The binder covered a mixed surface on its target, a PemK/MazF family toxin from a type II toxin-antitoxin system. Hydrophobic side chains from strands, loops and the C-terminal helix lay beside exposed backbone groups and a basic patch formed by a lysine and an arginine.

Target sequence: MAEKSPKISPYVPNQQDIIYIDFNPSVGHEIRKRRPALVLSNQGYSRMTHLVVVAPITHAMNNSLRESGFLIRVNNDKIDGFVNPLQFFTYDFQSHHAEFVSVLDTPSFVRAKQTITDILN

Starting 84-residue minibinder: GEEEEEDPADEFLRVLLSPDPTLEELERAARRSQALAVEGVPEELREDPEVRAVLRAQARVLERAVRARAAELLRRARERARRQ

A model of the two together, with the target as the first chain:
Amino acid sequence: MAEKSPKISPYVPNQQDIIYIDFNPSVGHEIRKRRPALVLSNQGYSRMTHLVVVAPITHAMNNSLRESGFLIRVNNDKIDGFVNPLQFFTYDFQSHHAEFVSVLDTPSFVRAKQTITDILN
Amino acid sequence: GEEEEEDPADEFLRVLLSPDPTLEELERAARRSQALAVEGVPEELREDPEVRAVLRAQARVLERAVRARAAELLRRARERARRQ
């Protein structure tokens, strides 16, 4: 049981982290796909439940996606893409192999939260 | 891109922003995205209040995005009919 080292605290996702995590496939496909994502949940929730709530980060694919205005650009040395705030996933972060990458800059995180809040209100 | 490169996490976004989706296509994509979100949750945690709240928030986000896009498409169709 490789990831069950005693006394070592595994990574617990923190809000605003950018992580790699294994996403479930669509119906009819069998292979999880490892992709970057933005952590939306707070760390206390993850510690208590072993769950993380994430929004996926996608590559810019075409002009329509770039022109939409609601995608949030991730602009750092490790990840190049856009946060999609319209899709949330809740996964067990250990069984989906969550791995810390970086922390999203605060202005971009505020924009992501604001976009989600605006849609819900 | 590759036909198999499209991640299901991006399907709703792609359909939403396609040039002229039908309402049926929008609603189907939203249902698939909701199902994908639900399927990520371990069954034993499905009753957790915060998990349920997140799943409801997901459904609400998808529904509002569909409604906004459908309204935009309807406005465009009415404009075309008046000009023809």

All structures and outcomes were computed rather than measured, so every effect on binding is a prediction.

The first mutant changed binder aspartate 10 to leucine and proline 42 to tyrosine. Following these swaps, the modeled complex was less stable. In helix 1, Asp10 had formed a salt bridge with target Arg35 and a hydrogen bond to target Thr58; leucine could only rest against the target's Thr58 and Asn84. The new loop tyrosine hydrogen-bonded to target Arg32. Losing the aspartate's polar contacts may have outweighed that gain, although neither swap was tested alone.

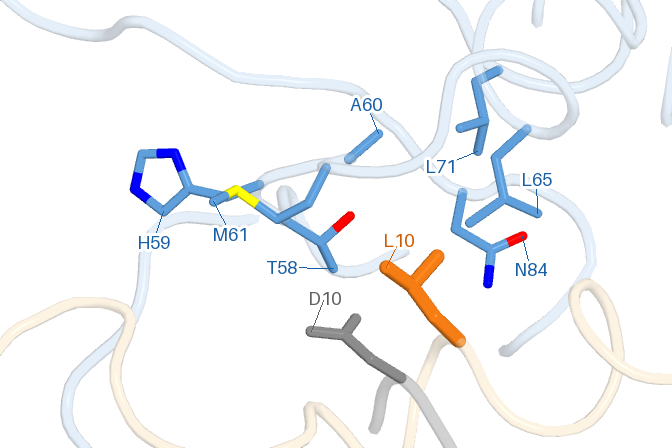
Aspartate 10 to leucine, with the old side chain gray, the new one orange and target residues, including Thr58 and Asn84, blue. Here and below, any dashes link polar atoms that lie close in one sampled model; the discussion ignores those that don't recur across predictions.

Changing leucine 13 to phenylalanine and valine 54 to isoleucine was predicted to be strongly detrimental. The ring in helix 1 gave up target Leu65 and reached target Pro85 and Leu86, while Ile54, in helix 3, kept target Val53 but lost Phe88. Binder Ala57 also left target Leu120, and binder Gln58 lost its hydrogen bond to target Gln87, suggesting that the added bulk disturbed the wider fit.

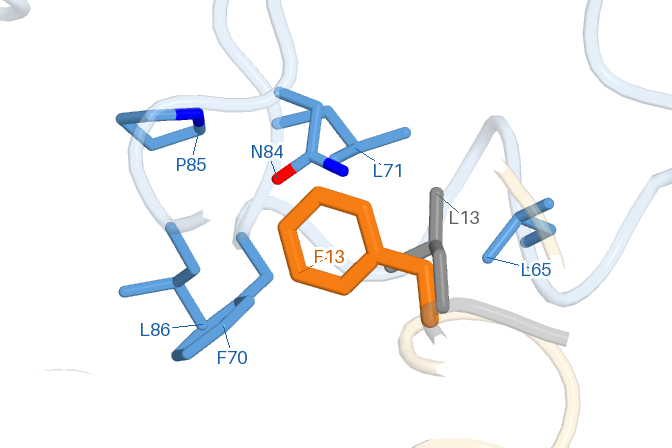
Leucine 13 to phenylalanine, among target Leu65, Phe70, Leu71 and Leu86.

With leucine 17 changed to arginine and arginine 64 to glutamine, predicted affinity moved sharply downward. In helix 1, Arg17 lost the leucine's hydrophobic contacts with target Leu65 and Phe70. In helix 3, Gln64 still touched target Ile119 but no longer hydrogen-bonded to the backbone there or at Leu120. Either loss could have contributed.

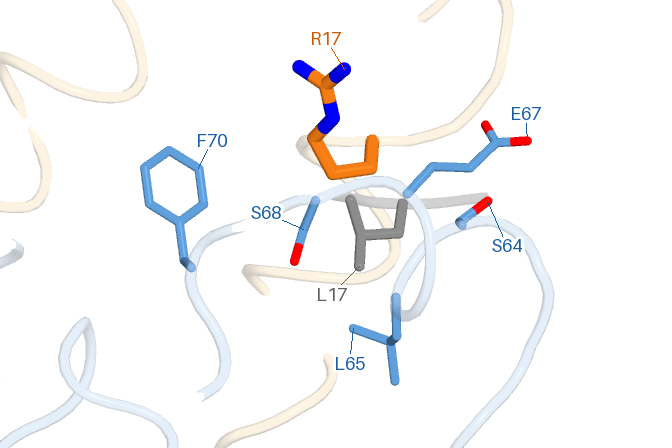
Leucine 17 to arginine, near target Ser64, Leu65, Ser68 and Phe70.

Following the swap of valine 54 to isoleucine alone, the modeled complex was more stable, and this mutant became the parent sequence. Isoleucine again held target Val53 and lost Phe88, while binder Ala9 gained target Phe23. These contacts did not readily explain the improvement, but the result pointed to binder Phe13 as the likely liability in the earlier pair.

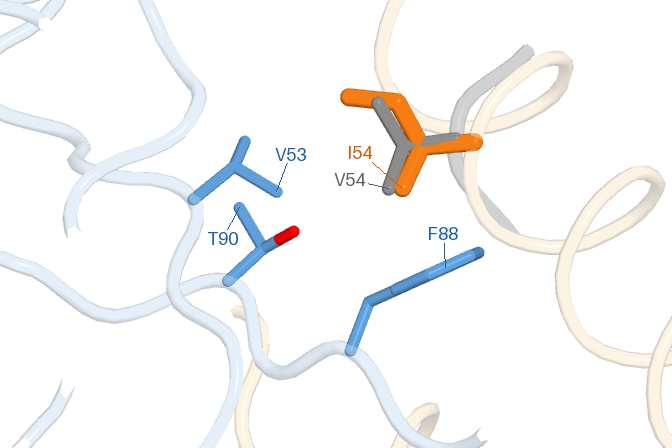
Valine 54 to isoleucine, beside target Val53, Phe88 and Thr90.

For alanine 9 to aspartate with glutamine 58 to asparagine, the computed verdict was strongly detrimental. No reliable bound arrangement emerged, so only the old contacts offered clues. Ala9, in helix 1, had faced target Phe23 and Phe89, where a short carboxylate might be costly to bury. Gln58, in helix 3, had hydrogen-bonded to the backbone of target Leu86 and Phe88, perhaps beyond asparagine's reach.

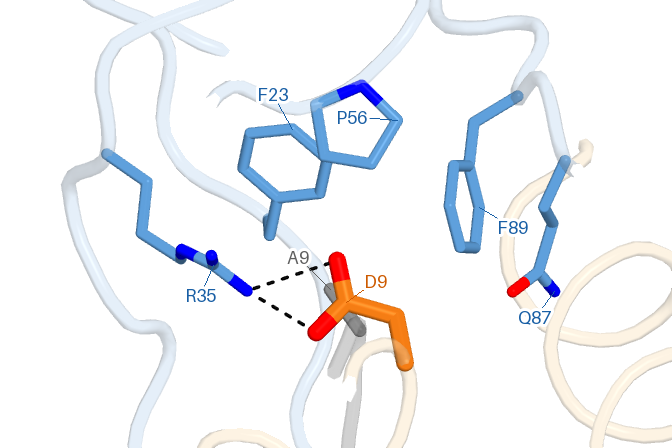
Alanine 9 to aspartate, with target Phe23, Arg35 and Phe89.

When leucine 45 was changed to histidine and alanine 57 to leucine, predicted affinity rose, and both swaps were kept. The loop histidine retained the contact with target Leu51. In helix 3, Leu57 met target Phe88 and Leu120 just as alanine had, but plausibly filled the hydrophobic space more completely. Credit could not be assigned to either swap alone.

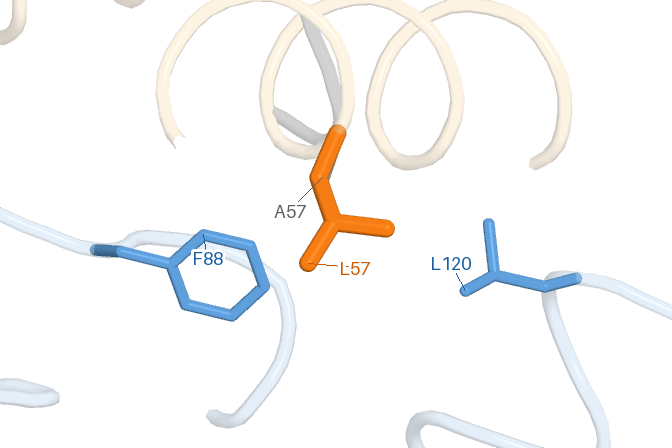
Alanine 57 to leucine, beside target Phe88 and Leu120.

After alanine 9 was changed to glutamate and histidine 45 back to leucine, the modeled complex was about equally stable, and the parent sequence stood. Binder Glu9 exchanged target Pro56 for Phe23, kept Phe89 and formed a salt bridge with Arg35; binder residue 45 still touched target Leu51. The cost of stripping water from the carboxylate may have offset its new bridge.

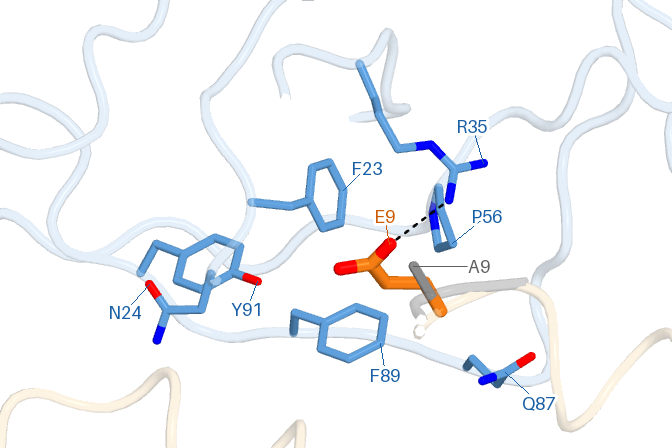
Alanine 9 to glutamate, among target Phe23, Arg35, Pro56 and Phe89.

The swap of glutamate 50 to valine was predicted to be inconsequential and was not kept. Both side chains leaned from helix 3 onto target Tyr45, suggesting that this contact did not require a charge.

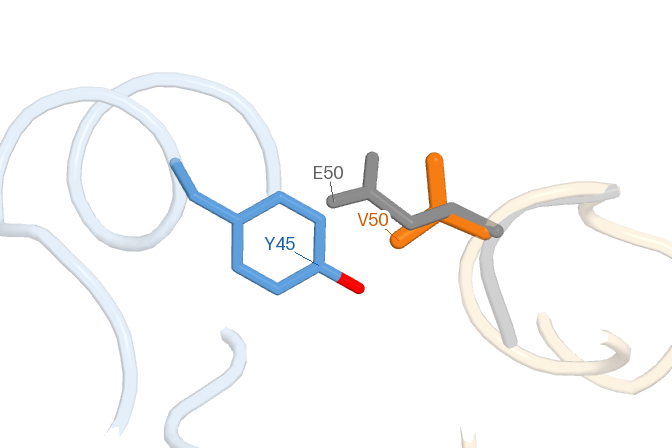
Glutamate 50 to valine, next to target Tyr45.

With isoleucine 54 changed to threonine and arginine 64 to methionine, predicted affinity hardly moved, leaving the parent sequence in place. Binder Thr54 touched both Val53 and Phe88 of the target. Methionine lay against target Ile119 without arginine's hydrogen bonds to the backbone, so those bonds appeared dispensable, at least in this pairing.

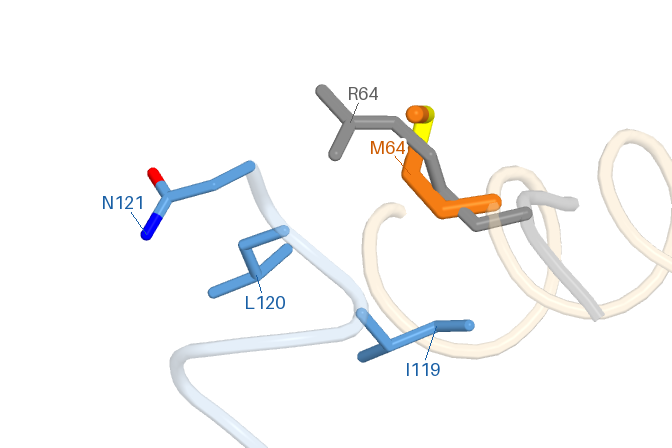
Arginine 64 to methionine, near target Ile119, Leu120 and Asn121.

Following the swap of glutamate 39 to tyrosine, the modeled complex was about as stable as before, and the mutant was set aside. The glutamate in helix 2 had only grazed target Asn24 and Val27, whereas the ring lay against both and against Gly28. Covering more of this target loop apparently brought no net benefit.

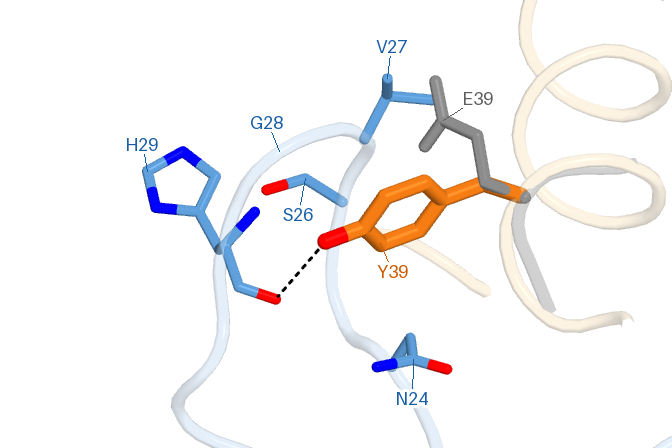
Glutamate 39 to tyrosine, alongside target Asn24, Val27 and Gly28.

For alanine 9 to isoleucine with leucine 17 to glycine, the computed verdict was beneficial, and the mutant became the parent sequence. Binder Ile9 kept target Pro56 and Phe89 and added Phe23 and Arg35. Binder Gly17 surrendered the leucine's packing against target Leu65 and Phe70, although binder Leu16 now reached the former. Better filling of the aromatic site around binder position 9 was a plausible explanation, but the swaps were not separated.

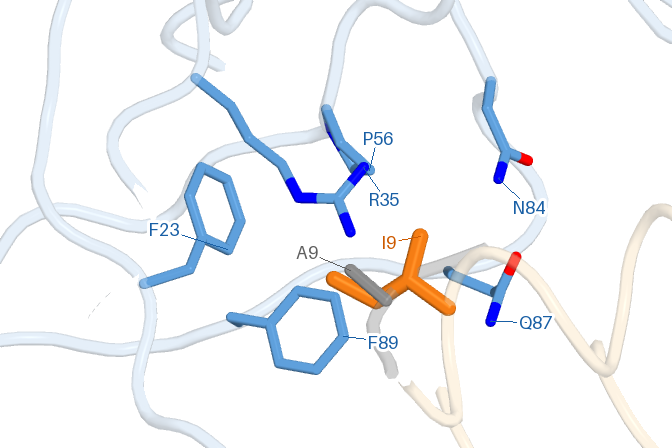
Alanine 9 to isoleucine, among target Phe23, Arg35, Pro56 and Phe89.

Under the swap of glutamate 50 to methionine, predicted affinity stayed about level, and the parent sequence was retained. Methionine settled against target Tyr45, which the glutamate by now scarcely reached. As with valine, a hydrophobic contact here seemed to add little.

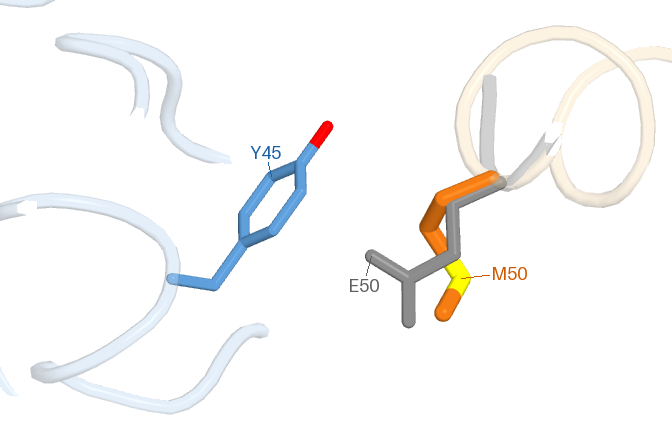
Glutamate 50 to methionine, next to target Tyr45.

After aspartate 7 was changed to alanine and arginine 64 to asparagine, the modeled complex was similarly stable, and neither swap was kept. The loop alanine lost the salt bridge to target Arg35, while binder Asn64 touched and hydrogen-bonded to target Ile119 but let go of Leu120. Neither original charge appeared essential.

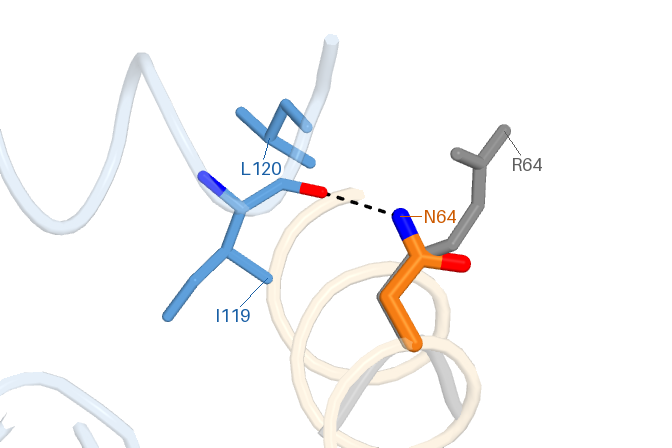
Arginine 64 to asparagine, beside target Ile119 and Leu120.

Changing glutamate 5 to arginine and isoleucine 54 to serine was predicted to be inconsequential, so the parent sequence stood. The loop arginine lost glutamate's hydrogen bond and packing with target His29, and serine only brushed target Val53 and Phe88. The contacts did not explain why these losses were tolerated, especially given isoleucine's earlier advantage over valine.

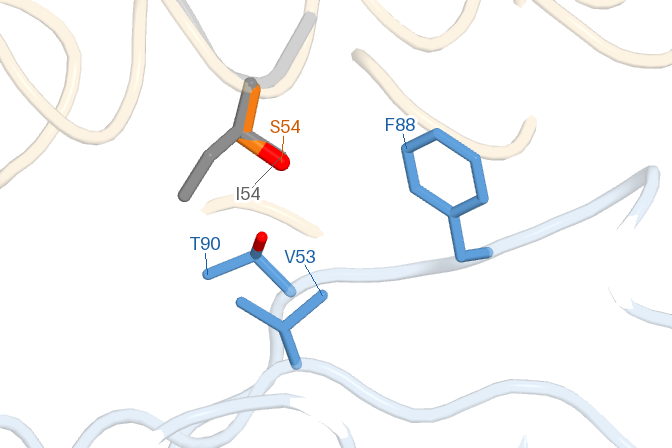
Isoleucine 54 to serine, near target Val53, Phe88 and Thr90.

Under the swap of alanine 37 to tyrosine, predicted affinity moved downward, and the mutant was discarded. Alanine in helix 2 had touched target Phe89; tyrosine also reached target Phe88 and Thr90, hydrogen-bonding to the latter. The added contacts did not account for the decline, but a large ring may have crowded a place where the helix approached the target closely.

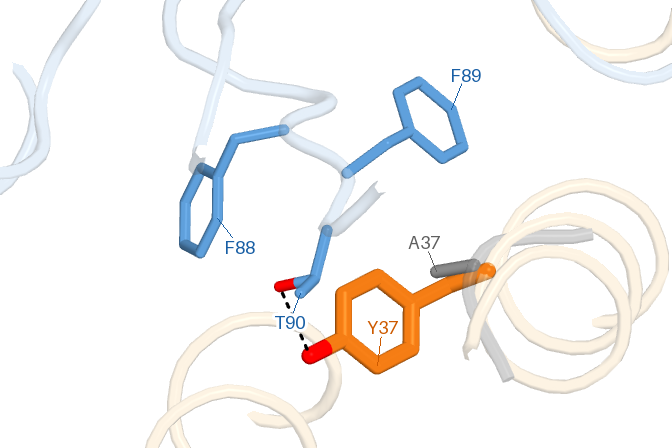
Alanine 37 to tyrosine, beside target Phe88, Phe89 and Thr90.

Following the swaps of leucine 36 to isoleucine and glutamate 50 to glutamine, the modeled complex was about equally stable, and neither was carried forward. In helix 2, Ile36 kept target Phe89 while trading Asn24 for Ser26, and binder Gln50 rested on target Tyr45. Either leucine or its isomer seemed able to cover the phenylalanine.

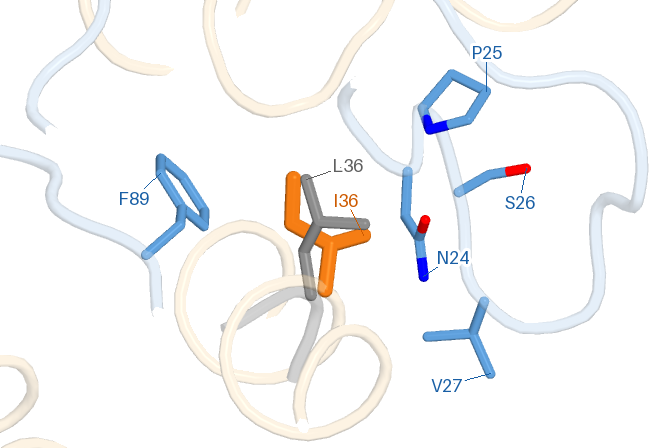
Leucine 36 to isoleucine, among target Asn24, Ser26 and Phe89.

For serine 33 to alanine with glutamine 58 to lysine, the computed verdict was strongly detrimental. Alanine removed a hydrogen bond from helix 2 to target Gln87. Lysine still lay against target Gln87 and Phe88 but lost glutamine's bonds to the backbone of target Leu86 and Phe88. An amide can both donate and accept hydrogen bonds, whereas lysine's charged tip only donates. Both mutants that replaced binder Gln58 fared far worse, suggesting an anchoring role, although each carried a second swap.

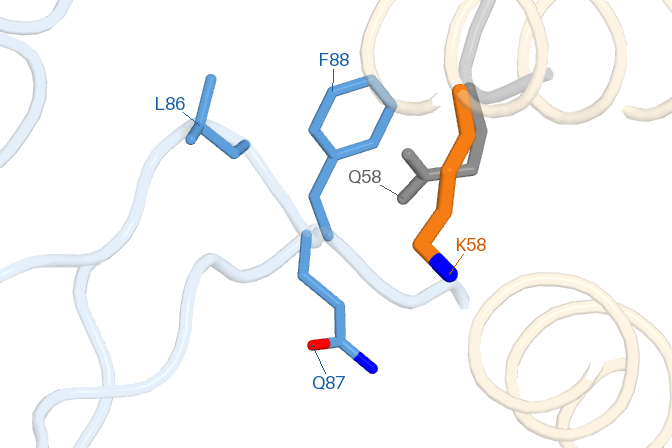
Glutamine 58 to lysine, alongside target Leu86, Gln87 and Phe88.

The best design overall combined alanine 9 to isoleucine, leucine 17 to glycine, leucine 45 to histidine, valine 54 to isoleucine and alanine 57 to leucine. It was predicted to bind far better than the starting design, with a confidently modeled interface.

Final sequence: GEEEEEDPIDEFLRVLGSPDPTLEELERAARRSQALAVEGVPEEHREDPEVRAILRLQARVLERAVRARAAELLRRARERARRQ

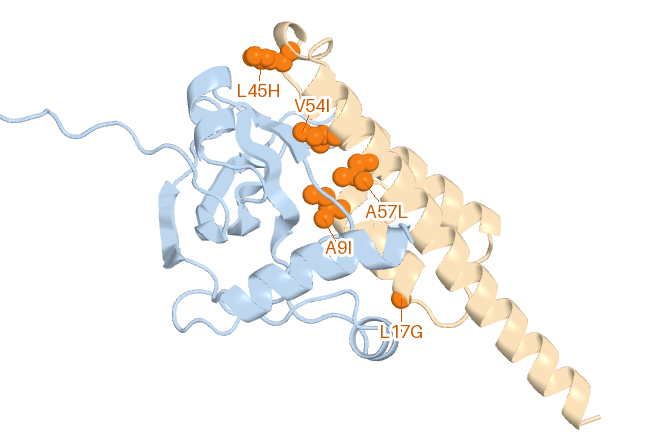
The whole final complex, with the target pale blue, the binder pale orange and side chains that differ from the start as orange spheres.

Against this target, the predictions favored aliphatic packing around a few well-placed polar groups. Binder Ile9 occupied the site by target Phe23 and Phe89, binder Leu13 lay against target Met61 and Leu65, and binder Leu57 and the unvaried Val61 covered target Phe88 and Leu120. The polar groups that seemed worth keeping were binder Gln58, bonded to the target backbone, binder Ser33 at target Gln87, and binder Asp10 at target Lys33 and Arg35, although this evidence came from paired swaps. Isoleucine was favored over valine at binder position 54, yet smaller polar residues were tolerated there in double mutants. Binder positions 5, 7, 39 and 50 accepted the replacements tried, and position 64 accepted methionine or asparagine.

The predictions disfavored tyrosine at binder position 37 and, probably, phenylalanine at 13. Less certainly, they warned against aspartate at 9, leucine at 10, arginine at 17, and asparagine or lysine in place of the binder's Gln58.